Nanobody substitutions against an Altarchaeales thioredoxin-like protein

The target was a thioredoxin-like fold domain-containing protein from Candidatus Altarchaeales.

Target sequence: MVKLVLYTGTNCPKCPAAHGVVEEVANELGLVNGKDYVVKNIDDEEVMIEALQNQVASTPAIVINNEVAFIGDVPSKEELLKKLK

Starting nanobody, numbered sequentially along the chain: EVQVVESGGGLVQPGGSLRLSCAASGFSFITVDVVIGWYRQAPGNQHERVAIINENGVAFYPDSVKGRFTISRDNAKNTGYLQMNSLKSEDTAVYYCATIPSLRGTRATFYWGQGTQVTVSS

Predicted structure:
């Protein structure tokens, strides 16, 4: 079951930093890409529709267990860890 | 307060063109990420999405209008557009604009206008 979704976009200046924070936290917690978290790009139509259903209209965004945790900004490692406990 | 107002509808002959506008107030397309969608509803039918443009400017269309309709936006004017070409009687409907912003890191909210009537008839 995927517990964390990172929504990105191709023309998204903050998205590389958000991706880095997610990977750092995933490495620390032993989370597996494709199993425990996934990175999705809203420039794909199906991803865009999924993101809107989760009330996401800004990237980067992090949805954890179907609840929006961060939207439009890059969390700190500490902030993201708190949301995963 | 967020407001959305559609305009540009009217009566047009088959094969004609119309350009719809979607003017938003209460937030700025320049400073706020926003998704803009155009939807339509004919009597007796459910709402149908006919165009959507994501916050990065990438547009998506269903097969029924692909190649005939074009969604665009002018962030400086806080306005979205739907260019409708090669109109058919089947395109007759009330057209609604949704502006869907994420205000200051909050969950996105759908803001709808009241609709503008498009009638394609001889």
């Amino acid at each position: 079951m995927v517990k964390l979704v990172l929504y990105t976009g191709t023309n998204c200046p903050k998205c590389p930093a958000a991706h880095g924070v997610v990977e750092e936290v995933a490495n620390e917690l032993g989370l597996v890409n494709g199993k425990d978290y996934v990175v999705k790009n809203i420039d794909d139509e199906e991803v865009m529709i999924e993101a809107l259903q989760n009330q996401v209209a800004s990237t980067p965004a992090i949805v954890i267990n179907n609840e929006v945790a961060f939207i439009g900004d890059v969390p700190s490692k500490e902030e993201l860890l708190k949301k995963l406990k | 307060e967020v407001q959305v107002v559609e305009s540009g509808g009217g009566l047009v002959q088959p094969g004609g063109s119309l350009r719809l506008s979607c003017a938003a107030s209460g937030f700025s397309f320049i400073t706020v990420d926003v998704v803009i969608g155009w939807y339509r509803q004919a009597p007796g039918n459910q709402h149908e999405r006919v165009a959507i443009i994501n916050e990065n400017g990438v547009a998506f269309y269903p097969d029924s209008v692909k190649g005939r309709f074009t969604i665009s936006r002018d962030n400086a004017k806080n306005t979205g557009y739907l260019q409708m070409n090669s109109l058919k009687s089947e395109d007759t409907a009330v057209y609604y604009c949704a502006t869907i912003p994420s205000l200051r890191g909050t969950r996105a909210t759908f803001y709808w206008g009241q609709g503008t009537q498009v009638t394609v008839s001889s």

All structures and outcomes here were computed predictions, not laboratory measurements.

The first design changed the binder's serine 102 to asparagine and arginine 107 to proline, both in CDR3. It was predicted to bind more tightly than the start and became the running best. Ser102 had hydrogen-bonded to the target backbone at Ala57, whereas Asn102 bonded to it at Gln55, Ala57 and Ser58 and lay against Ala57 and Ile71. Pro107 still touched target Gln55 but gave up arginine's hydrogen bond to it and its contact with Val68, while binder Glu55 lost its bond to the Ser58 backbone. An amide, both donor and acceptor, suits exposed backbone, though neither substitution was tested alone.

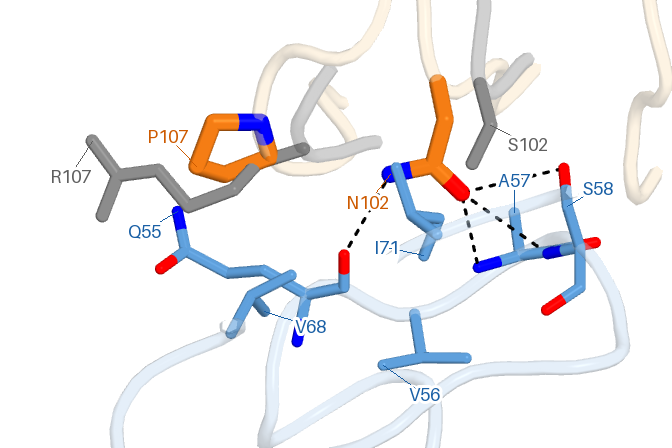
Serine 102 to asparagine and arginine 107 to proline, with old side chains gray, new ones orange and target residues, including Gln55, Ala57, Ser58 and Ile71, blue. Each close-up shows one of several predicted models, with close polar atoms joined by dashes; the text counts only contacts that most of the models share.

Changing the binder's asparagine 102 to methionine gave a design that scored far below the running best. It could not be placed reliably on the target. Methionine cannot reproduce the amide's hydrogen bonds to the target backbone, a likely reason for the drop.

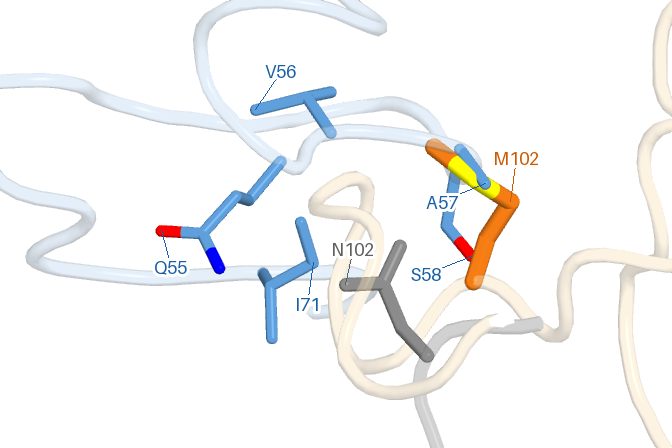
Asparagine 102 to methionine, overlaid on the earlier pose beside target Gln55, Ala57, Ser58 and Ile71.

The next design paired asparagine 56 to leucine in CDR2 with proline 101 to methionine in CDR3. It scored about level with the running best and was not kept. The old residues had only grazed target Asn11 and Ala57, respectively, and neither replacement held a consistent contact. Little seemed to depend on them at this stage, although the binder also shifted to a different pose.

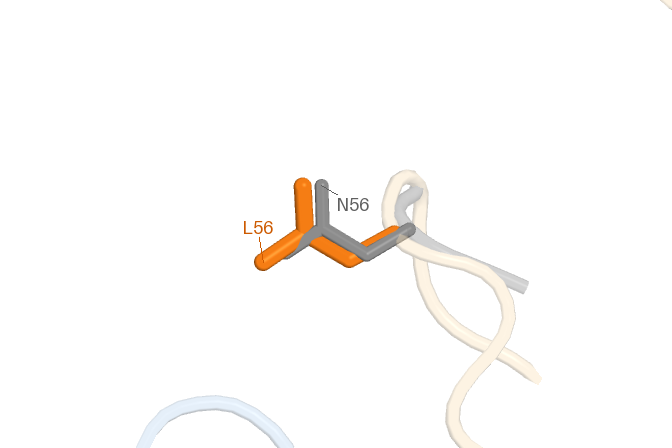
Asparagine 56 to leucine, with the old binder overlaid on the new pose and no target residue near enough to draw.

With isoleucine 100 to tyrosine in CDR3, the binder was predicted to bind much more weakly. Both side chains rested on target Leu52, so the contacts did not explain the result. The larger aromatic ring may have fitted poorly.

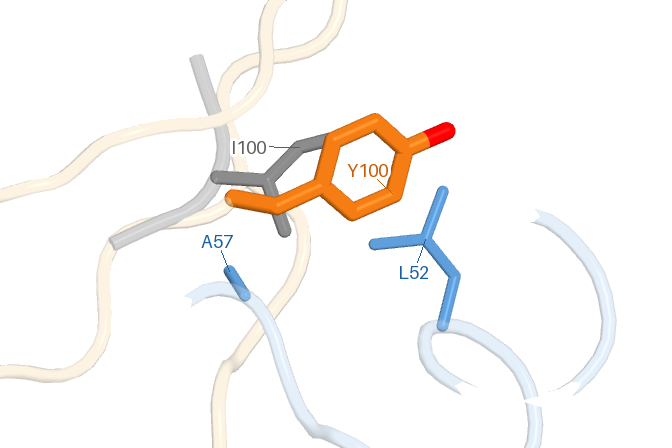
Isoleucine 100 to tyrosine beside target Leu52 and Ala57.

Valine 35 to glutamate, in CDR1, scored far below the running best. Valine had sat against target Met48, Leu52 and Ala57, and the variant had no dependable pose. Burying a charge on this hydrophobic patch was probably costly.

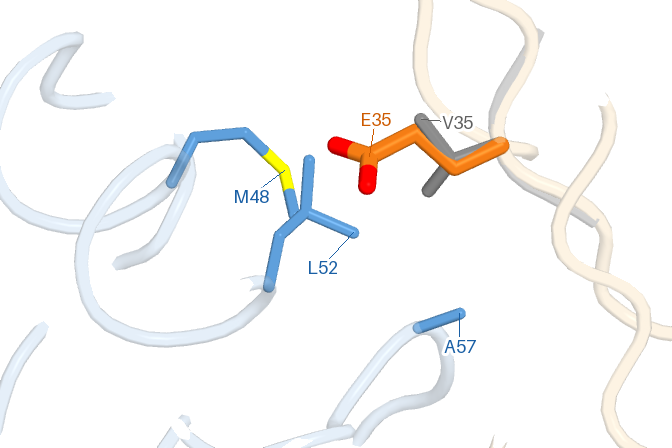
Valine 35 to glutamate, overlaid on the earlier pose with target Met48, Leu52 and Ala57.

The CDR3 substitution proline 101 to alanine scored above the running best and was carried forward. Like proline, alanine only brushed target Ala57. Close contact with Ala57 passed from binder Asn102 to Ile100, suggesting that removing the rigid ring let the loop settle differently.

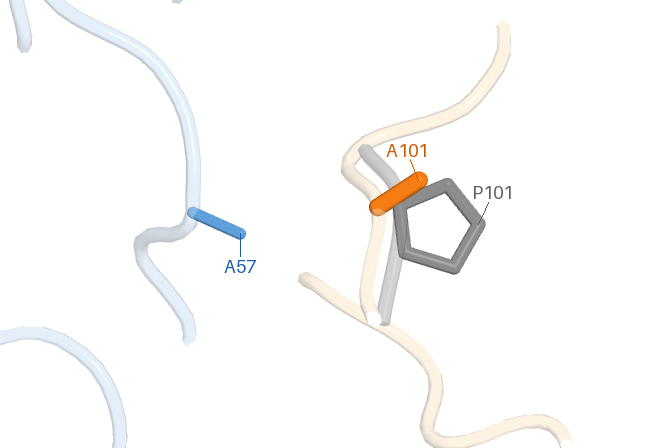
Proline 101 to alanine beside target Ala57.

Aspartate 33 to tyrosine in CDR1 came together with asparagine 54 to phenylalanine in CDR2, and predicted binding was much weaker. Tyr33 lay against target Ala57 and Ser58 without aspartate's hydrogen bond to Ser58. Phe54 kept contact with target Ile42 and Met48 but lost the bonds to Asp43 and the Ile42 backbone. Binder Asn56 gained a bond to the target's Thr10 backbone, while other nearby contacts disappeared. Trading short polar groups for rings probably hurt, but the two effects could not be separated.

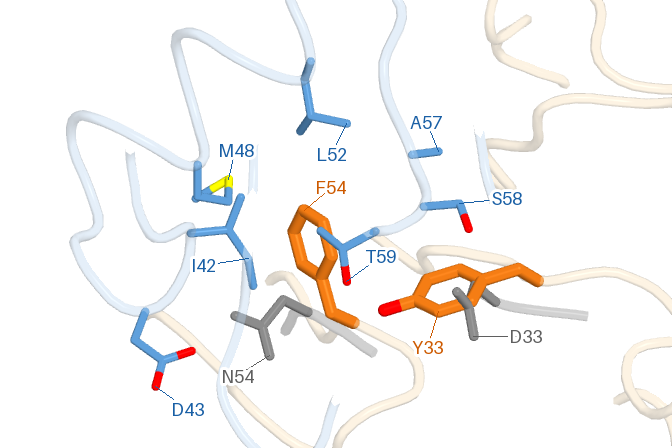
Aspartate 33 to tyrosine and asparagine 54 to phenylalanine among target Ile42, Asp43, Met48, Ala57 and Ser58.

A design changing the binder's asparagine 102 to tyrosine was predicted to bind far more weakly. No trustworthy pose emerged. As with methionine, a bulkier side chain apparently could not replace the small amide along the target backbone at Gln55, Ala57 and Ser58.

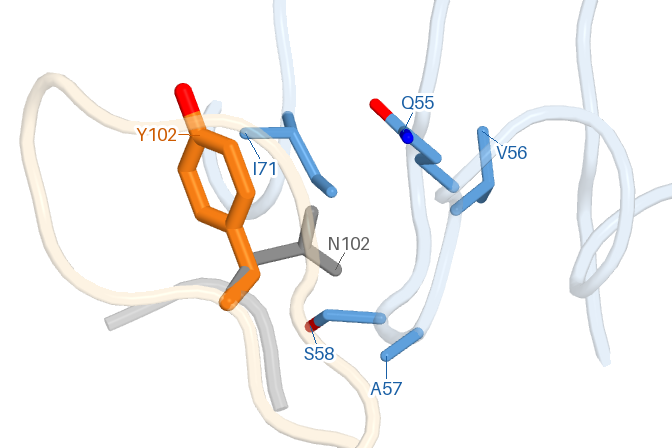
Asparagine 102 to tyrosine with target Gln55, Ala57, Ser58 and Ile71.

Alanine 108 to proline, in CDR3, scored far below the running best. Alanine had formed a backbone-to-backbone hydrogen bond with target Gln55 and touched Val56. Proline kept only an unbonded contact with Gln55, plausibly because it has no backbone NH to donate. Binder Arg49 also lost its salt bridge to target Glu45 and its contact with Ile49, and binder Ile100 left Leu52. New contacts from binder Asn102 and Thr106 evidently did not compensate.

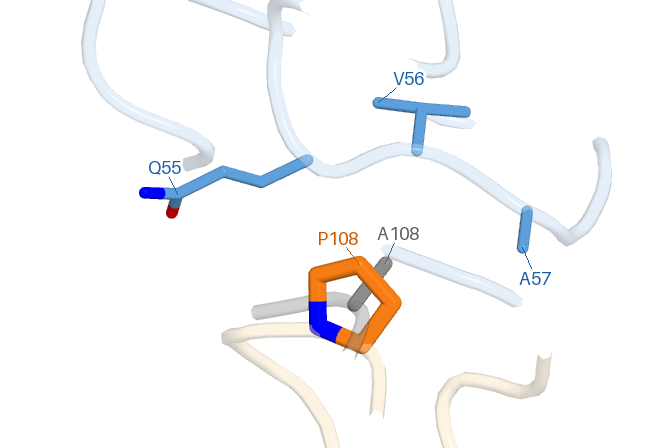
Alanine 108 to proline beside target Gln55, Val56 and Ala57.

Changing the binder's isoleucine 100 to proline weakened predicted binding. Proline still reached target Leu52 but no longer Ala57. Binder Asp33 lost its hydrogen bond to target Ser58, although binder Glu55 and Phe110 gained contacts. Together with the tyrosine result, this suggested that isoleucine's shape mattered beyond simply touching Leu52.

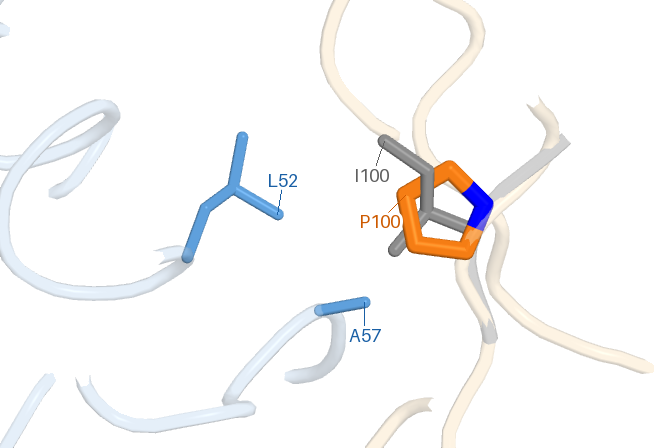
Isoleucine 100 to proline beside target Leu52 and Ala57.

Another design combined the binder substitutions valine 35 to leucine and asparagine 56 to threonine, and scored far below the running best. Leucine touched the same hydrophobic patch as valine, while threonine kept contact with target Asn11 but lost a hydrogen bond that Asn56 had by then formed with Asp43. Binder Asn54 lost its bond to the target's Ile42 backbone and its contact with Met48. Leucine may have crowded its neighbors, but either substitution could have been responsible.

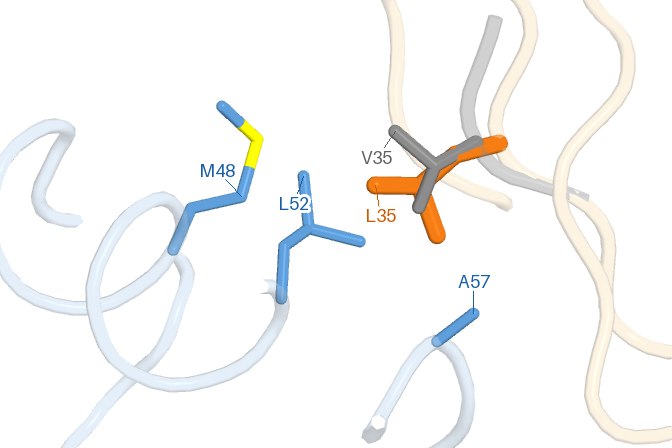
Valine 35 to leucine against target Met48, Leu52 and Ala57.

With glycine 105 to tyrosine in CDR3, the design was predicted to bind more weakly. Glycine had skimmed target Ile71, and tyrosine found no lasting partner. Binder Asp33 and Asn102 lost their hydrogen bonds to target Ser58, while binder Glu55 and Thr106 gained contacts. The loop may have needed glycine's flexibility.

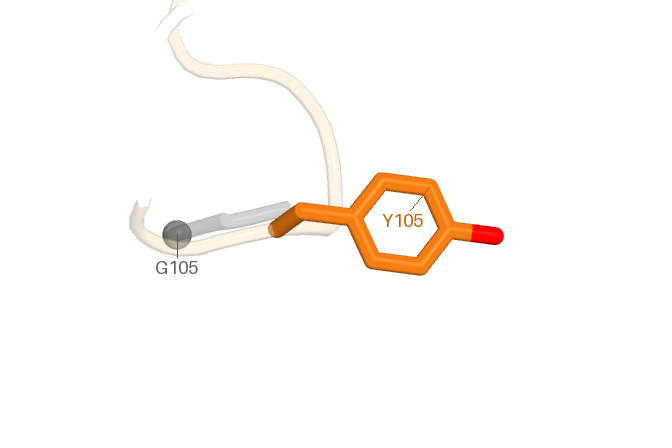
Glycine 105 to tyrosine, with the old binder overlaid on the new pose and no target residue near enough to draw.

The binder substitution valine 35 to methionine scored far below the running best. Contact with target Met48, Leu52 and Ala57 persisted, but binder Asn54 lost Met48, Asn56 lost its bond to Asp43, and Glu55 moved from Ile42 to Ser58 and Thr59. The longer side chain seemed to disturb CDR2 despite its suitably hydrophobic chemistry.

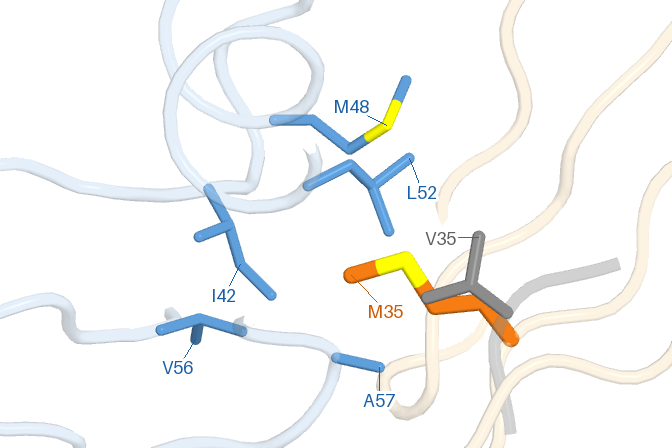
Valine 35 to methionine with target Ile42, Met48, Leu52 and Ala57.

Glutamate 55 to leucine, in CDR2, was predicted to bind more tightly, and this design became the running best. Glutamate had touched only target Ile42, whereas leucine lay against both Ile42 and Ser58. A nonpolar side chain probably suited Ile42 better than a carboxylate did. The gain came despite the loss of binder Arg49's salt bridge to target Glu45 and binder Asn56's contact with Asn11.

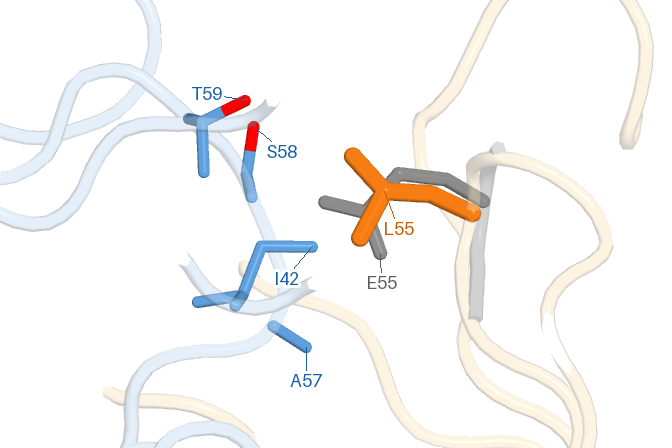
Glutamate 55 to leucine with target Ile42, Ala57, Ser58 and Thr59.

Changing the binder's aspartate 33 to histidine and asparagine 56 to serine made predicted binding far weaker. Asp33 had hydrogen-bonded to target Ser58 and the Thr59 backbone, and Asn56 to target Asp43. Those bonds may have been disrupted, but the pose was too uncertain to tell, and neither substitution was isolated.

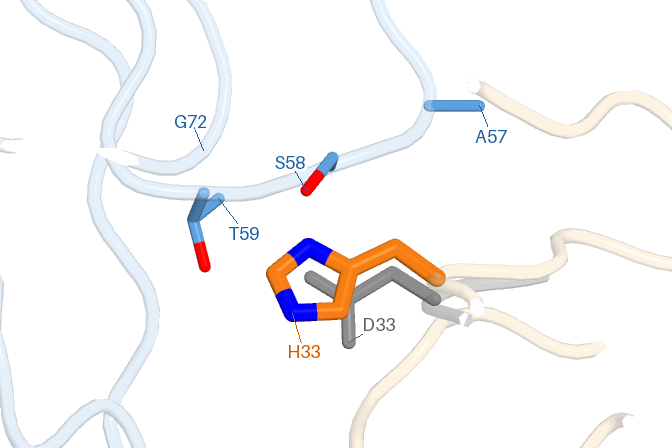
Aspartate 33 to histidine, overlaid on the earlier pose with target Ala57, Ser58, Thr59 and Gly72.

Valine 35 to isoleucine, in CDR1, scored below the running best. Isoleucine covered the same patch and binder Ile52 gained contact with target Met48, but binder Arg49 and Asn54 lost their packing against target Ile49 and Ile42, respectively. Even one extra carbon appeared to unsettle the fit.

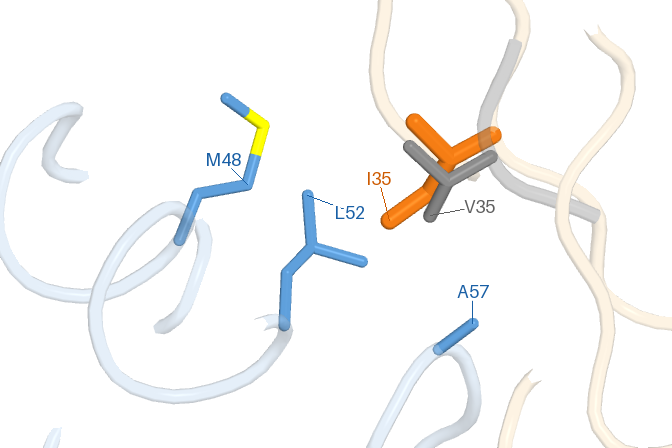
Valine 35 to isoleucine against target Met48, Leu52 and Ala57.

The best design overall carried glutamate 55 to leucine, proline 101 to alanine, serine 102 to asparagine and arginine 107 to proline. It scored far above the start, with a confidently predicted interface.

Final sequence: EVQVVESGGGLVQPGGSLRLSCAASGFSFITVDVVIGWYRQAPGNQHERVAIINLNGVAFYPDSVKGRFTISRDNAKNTGYLQMNSLKSEDTAVYYCATIANLRGTPATFYWGQGTQVTVSS

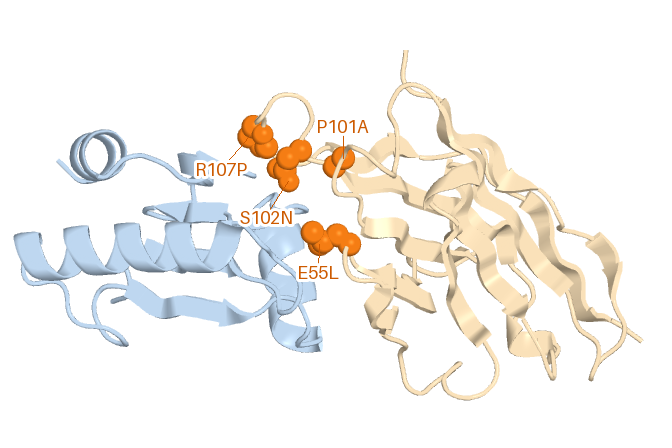
The final complex, with the target pale blue, the binder pale orange and side chains differing from the start as orange spheres.

The predictions favored closely fitted hydrophobic side chains on the binder: Val35 on the target's Met48, Leu52 and Ala57 patch, Ile100 on Leu52, and Leu55 on Ile42. Binder Phe60, never varied, covered target Asp43 to Glu45 and Met48. Around these, they favored short polar side chains, with binder Asp33 bonding to target Ser58 and Thr59, Asn54 to Ile42 and Asp43, and Asn102 to the backbone at Gln55, Ala57 and Ser58. Alanine was preferred to proline at binder positions 101 and 108, the latter preserving a backbone bond to target Gln55. The predictions disfavored charge or extra bulk at binder position 35, tyrosine or proline at 100, large side chains at 102 and 105 and, less certainly, rings at 33 and 54.